Mutating an antibody Fv against a bacterial response regulator

The target was a two-component system response regulator from Actinomycetes, possibly a single domain of it: MLSPAVATRLMGQVRAPAREELSQREIEVLTLVARGGTNEDAAAKLFISEATVKTHLLHAYAKRGVNDRAAAVALALRRGLIELD

The starting Fv, with heavy chain (HC) and light chain (LC) each numbered sequentially, was: VH: EVQLVESGGALVQPGRSLRLSCAASGFTIIDYGMHWVRQAPGKGLEWVSGISSGRGYTGYADSVKGRFTISRDNAKNSLYLQVNSLRAEDTALYYCVKEEKVPVPGFGTGIYIDYWGQGTLVTVSS VL: DIVMTQFPLSLPVTPGEPASISCRSSQSLGDDDTPYPLDWYLQKPGQSPQLLIYLASNRASGVPDRFSGSGSGTDFTLKISRVEAEDVGVYYCMQSFSGLTFGQGTRLEIK

A model of the two together, with the target as the first chain:
């Protein structure tokens, strides 16, 4: 029989908020910038504006708990969320 | 004055092909993103295809991928849409549209669609 | 793909009264401090669409100031402070955050 304390912890873990996943567009933007693309180049390839590329990057940064491009790319590569080549 | 004049729409049987044209004036077509948007009779607006400024990357709606090809001729300042293997559901008025650029402080260049042609009608009927 | 849902689909209005049209996206188009690539168009009977509002809240050149746009995230609104007879037509929102998709349209009519 599980103790009340153990049951409470298990239920807490089951109900913990899930980390928000990168959207498909956010993955595409990160991949292009990881390959050295500018926001302008990514915008042209993805058929969105340069301003919209930056919005996707800011969303990706927030979802990964980072605050710049280099940190977001490094984290995404380390965790296998994007690939070079 | 920006003008966009579409042509090439016709009544055709299913499975046939057409080439839609859009003559642009008042701006240089390579400098702006250009798109085709269609409207079936009595229906709403649907993006079909686009070509980006400069290098001319192309994009397509899933409903037309593999059948339609967007292109431009910079010397003639014209946009084209080759529409192959036409189906009844491709029946629509096809608009040529032009992007406009706007600076967005802190974010770079924004875009929006500002200019629309009068459209060219494609009817696919047996 | 981002689905844009407009409501109402049909909007009868008495001339001189205000009108409000809503557009909801299936995904957020940004955060509070980001630009929203959400535009509004009017298609008058027998005409091509014409731009009214770009980036959620900016009036296009030549558009009367009785038109205004607002919203954030997934919810956007076009307001007409005093409807005139020339405002009759179908209103569309369009997003360009991921792909380009239009709402299904709102038909504004004088009753």

All structures and effects on binding below came from a structure prediction model, so they are presumably reasonable guesses, but none was measured.

LC S98T, in CDR-L3, was predicted to bind more tightly than the starting design. Serine had only grazed target R25, whereas threonine rested against it and formed a backbone hydrogen bond with it. The added methyl group and β-branching may have settled the loop against the arginine. This mutant became the template, the design on which further mutations were made.

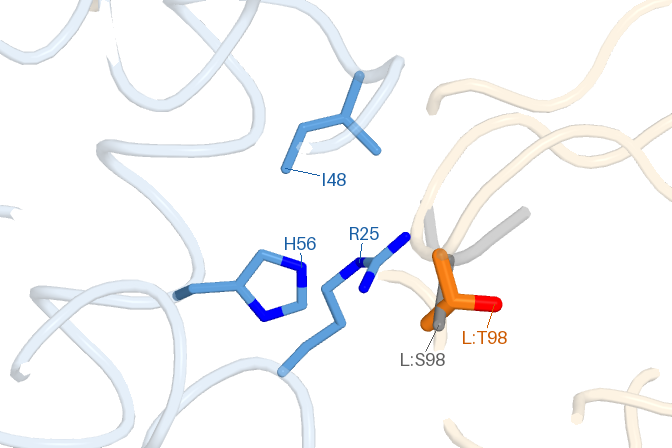
LC S98T near target R25, I48 and H56, with the old side chain gray, the new one orange and target residues blue. Only one of the repeated predictions is pictured each time, with dashes for its possible hydrogen bonds; the text follows the consensus of the predictions, so the two can differ.

LC S96T, in the same loop, left predicted binding about the same. Serine and threonine both made only glancing contact with target I48 and T52, so the extra methyl apparently found nothing to fill. The template kept its serine.

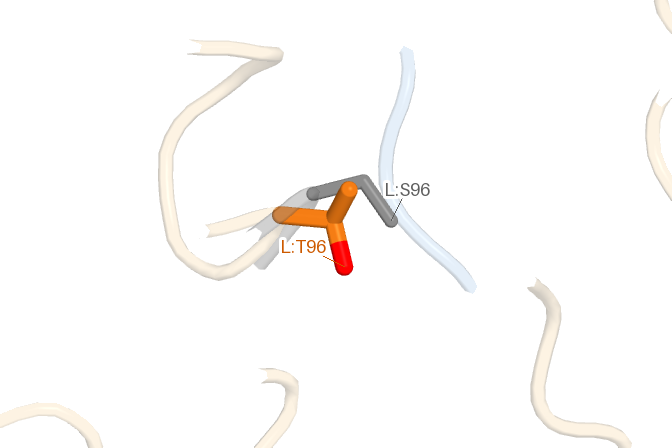
LC S96T, with no target residue close enough to be drawn.

HC F107W, in CDR-H3, performed on a par with the template in silico. The larger ring kept phenylalanine's contacts with target A51, K54 and L58 and reached T55, while HC I111 gained contact with target I48. However, HC V104 left target A51, and HC T109 lost a backbone hydrogen bond to target E50. Gains and losses may have cancelled, and the template was unchanged.

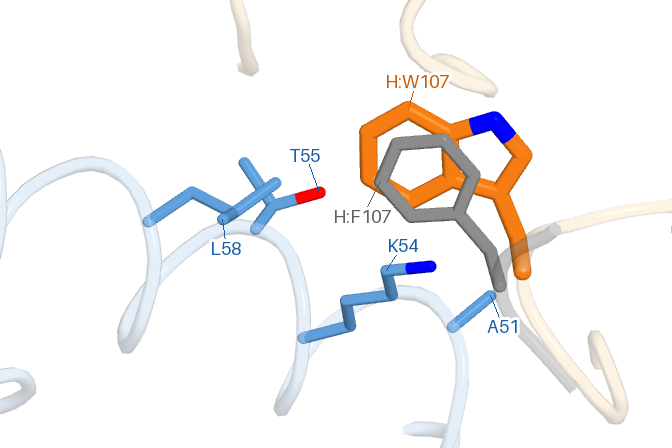
HC F107W beside target A51, K54, T55 and L58.

LC F97A + LC T98H was strongly disfavored by the calculation. Alanine kept the backbone hydrogen bond to target H56 but gave up the ring's packing against target T52, T55 and H56. Histidine lost threonine's hold on target R25 and merely skimmed R25, I48 and H56. Both losses plausibly mattered, and the pair was discarded.

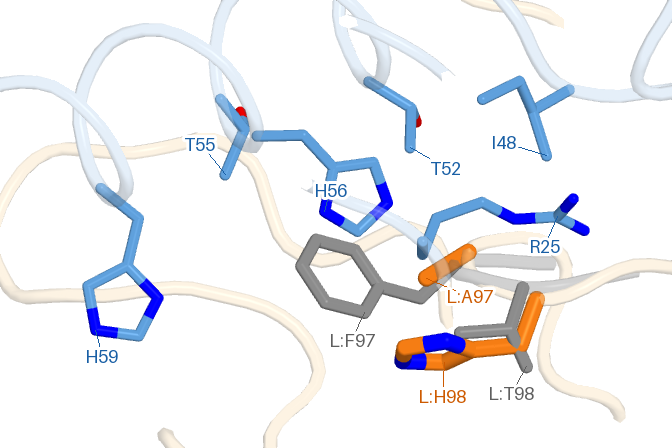
LC F97A + LC T98H with target R25, I48, T52, T55, H56 and H59.

HC Y57S + HC G108F was predicted to bind far more weakly and was dropped. In the template, the CDR-H2 tyrosine hydrogen-bonded to target D41 and lay against A44 and K45, while the CDR-H3 glycine sat lightly by target E50 and A51. The mutant could not be placed reliably, so its contacts were unknown. Removing one ring or forcing in the other could each have been responsible.

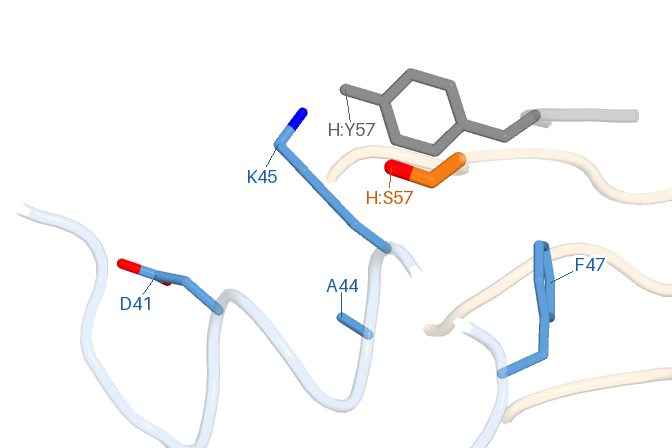
HC Y57S with target D41, A44, K45 and F47.

With HC G50E, in CDR-H2, predicted binding was much weaker, and no dependable arrangement of the complex emerged. The glycine had been just within reach of target F47. A glutamate there would probably crowd the site and bury a charge beside a hydrophobic ring. Glycine was retained.

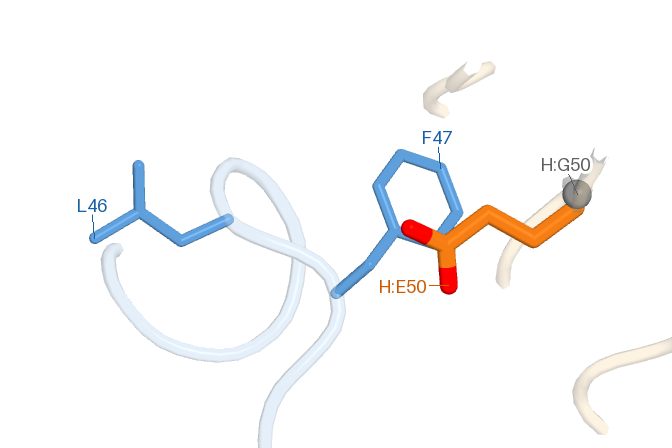
HC G50E, laid onto the template's pose, near target L46 and F47.

HC R55K, also in CDR-H2, was neutral in the calculation. Lysine carries the same positive charge as arginine and reproduced its salt bridge with target D41. The template stayed as it was.

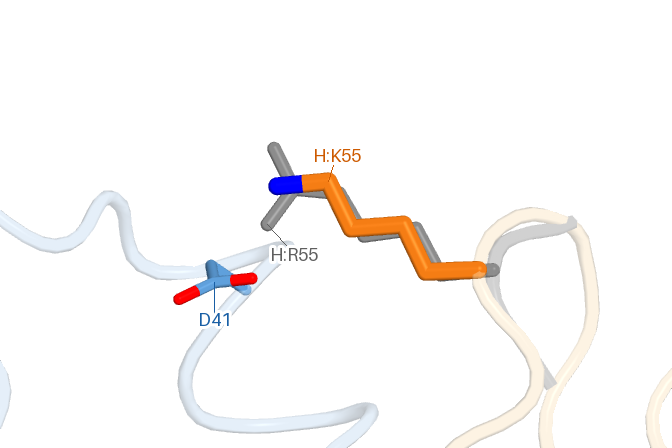
HC R55K beside target D41.

HC I111W, in CDR-H3, was predicted to bind about as well as the template and was not adopted. Isoleucine had leaned on target S49. Tryptophan added packing against target I48 and a hydrogen bond to its backbone, but HC T109 lost a backbone hydrogen bond to target E50. As with HC F107W, new contacts for a larger ring came with a loss nearby.

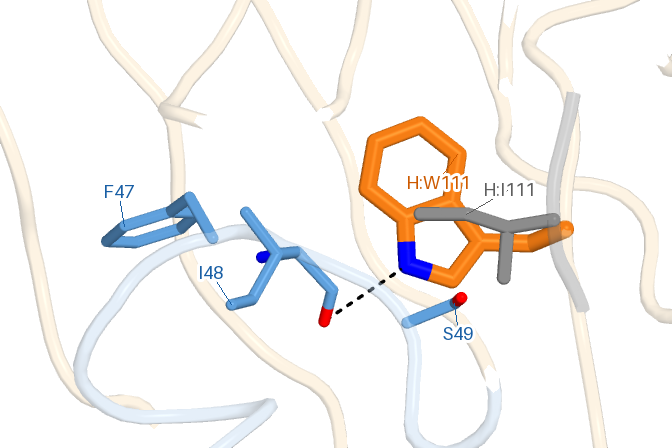
HC I111W with target F47, I48 and S49.

HC T58K + HC G108V badly underperformed in silico and was set aside. The CDR-H2 threonine had only brushed target F47, as the glycine had target E50 and A51, and the mutant's position on the target was too uncertain to interpret. Both mutants that replaced HC G108 fared this way, suggesting that the loop needed glycine's small size or flexibility, although each carried another mutation.

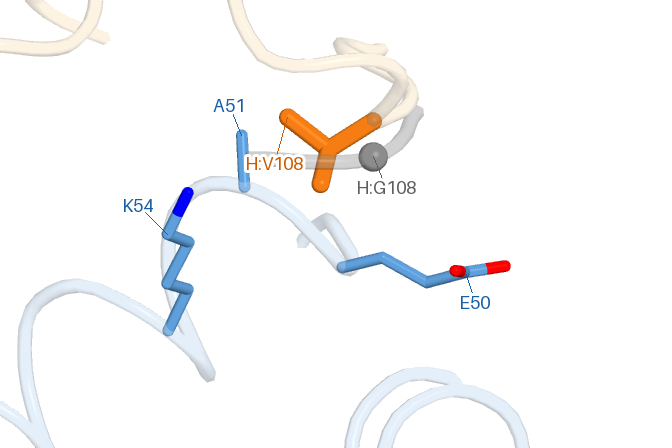
HC G108V near target E50, A51 and K54.

LC D31N, in CDR-L1, made no clear difference to predicted binding. Aspartate had hydrogen-bonded to target H59 and nestled against it, while the uncharged asparagine hardly met it. That interaction therefore seemed to contribute little, though the template kept aspartate.

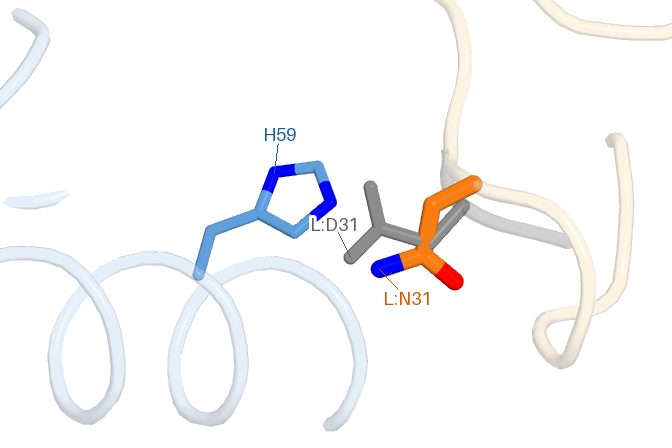
LC D31N beside target H59.

HC F107Y + LC F97Y was predicted to bind worse and was not kept. Both tyrosines preserved the phenylalanines' contacts, and LC Y97 added hydrogen bonds to target H56 and H59. The contacts did not explain the decline. Burying a hydroxyl costs interactions with water that new bonds may not repay, but neither mutation was tested alone.

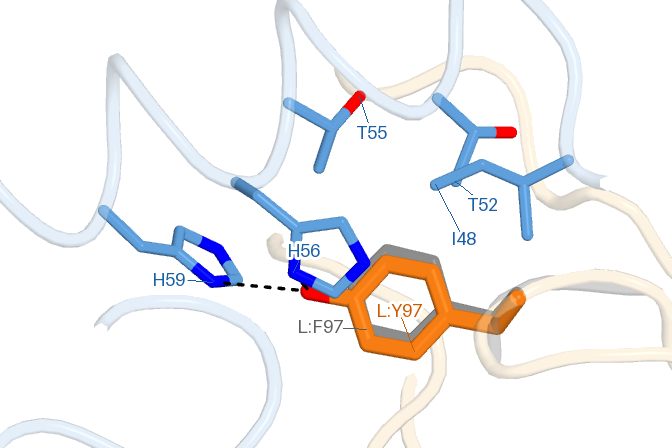
LC F97Y with target I48, T52, T55, H56 and H59.

For HC R55P, predicted binding was essentially unchanged. Proline abolished the salt bridge with target D41 and made no lasting contact of its own. Since arginine, lysine and proline all performed alike, the bridge appeared dispensable, as solvent-exposed ones often are. Arginine remained in the template.

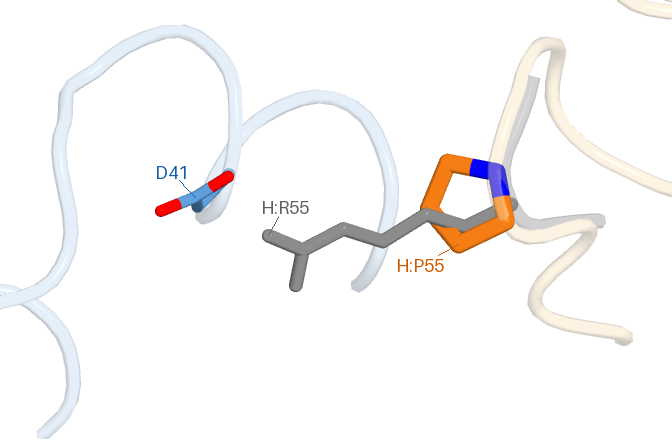
HC R55P near target D41.

HC G33T + HC F107W outperformed the template in silico. In CDR-H1, threonine packed against target F47, where glycine had made no persistent contact. Tryptophan again reached target T55, and this time also formed a main-chain hydrogen bond with A51. The earlier side effects recurred: HC I111 gained target I48, HC V104 lost A51, and HC T109 lost a bond to E50. Because HC F107W alone had been neutral, the gain probably depended on the threonine, by itself or together with tryptophan. Both mutations entered the template.

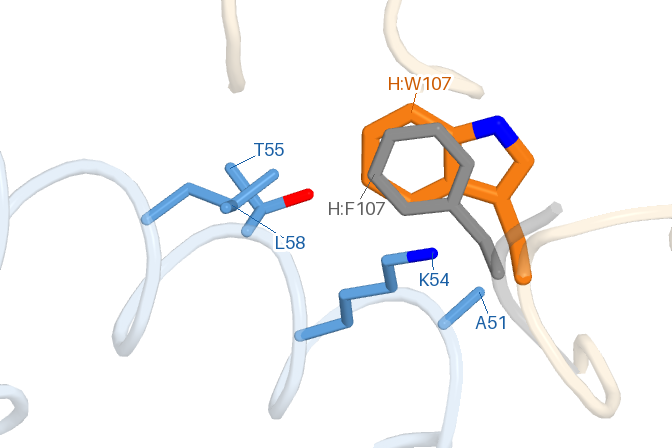
HC F107W in the double mutant, with target A51, K54, T55 and L58.

LC F97A on its own was disfavored by the calculation. The backbone hydrogen bond to target H56 survived, but the packing against T52, T55 and H56 disappeared. This isolated the side chain's contribution and suggested that the helical surface needed the ring's bulk. Phenylalanine stayed.

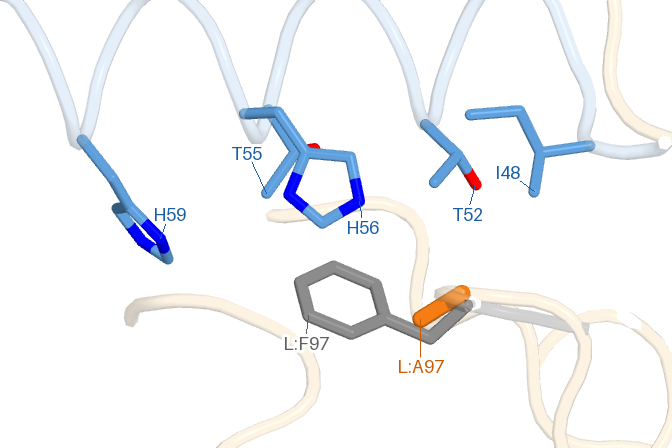
LC F97A with target I48, T52, T55, H56 and H59.

HC G50I + HC T109L was predicted to bind far worse and was rejected. Isoleucine pressed against target F47, which glycine had scarcely reached, and HC Y57 also gained contact with it. Yet HC T33 and HC H35 lost F47, and HC S52 lost target A44. Leucine kept threonine's main-chain bonds to target E50 and A51 and its packing on E50, but not the hydrogen bond to S49. Isoleucine may have displaced F47 from its pocket, consistent with HC G50E, though leucine could have shared the blame.

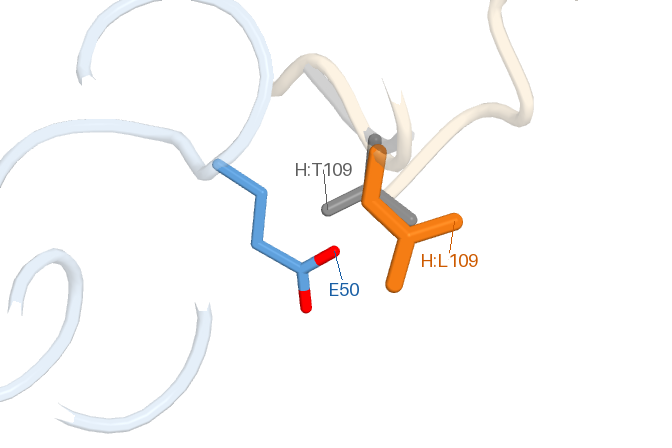
HC T109L beside target E50.

The best design overall carried LC S98T + HC G33T + HC F107W. Its predicted binding was far stronger than that of the starting Fv, and its interface was modelled with moderate confidence. Its sequence was: VH: EVQLVESGGALVQPGRSLRLSCAASGFTIIDYTMHWVRQAPGKGLEWVSGISSGRGYTGYADSVKGRFTISRDNAKNSLYLQVNSLRAEDTALYYCVKEEKVPVPGWGTGIYIDYWGQGTLVTVSS VL: DIVMTQFPLSLPVTPGEPASISCRSSQSLGDDDTPYPLDWYLQKPGQSPQLLIYLASNRASGVPDRFSGSGSGTDFTLKISRVEAEDVGVYYCMQSFTGLTFGQGTRLEIK

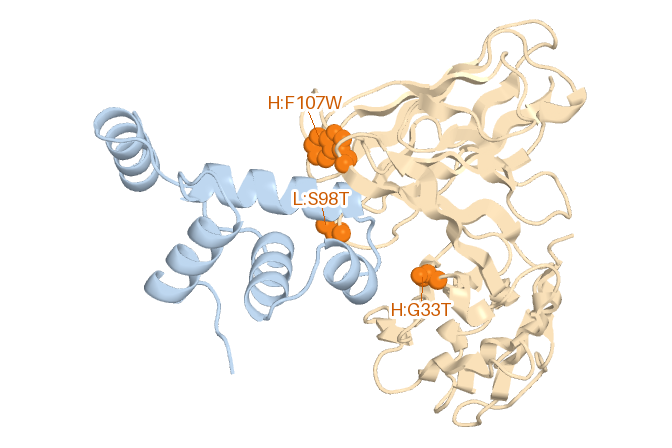
The final complex, with the target pale blue, the binder pale orange and side chains that differ from the start as orange spheres.

For this target, the predictions favored a roomy pocket for its loop residue F47, lined by HC T33, H35 and S52, with glycine left at HC 50. They favored aromatic rings against its helical surface: phenylalanine at LC 97 over target T52, T55 and H56, and tryptophan or phenylalanine at HC 107 over target A51, K54 and L58. Threonine suited LC 98 beside target R25. HC T109 anchored CDR-H3 to target S49, E50 and A51, and HC Y57 covered target A44 and K45, although neither was mutated alone.

The charges at HC 55 and LC 31 mattered little to predicted binding, and extra bulk at HC 111 or LC 96 brought no gain. The calculations argued against removing the ring at LC 97 or putting a large or charged residue at HC 50. Less certainly, since the evidence came from double mutants, they argued against replacing HC G108 or turning both interface phenylalanines into tyrosines.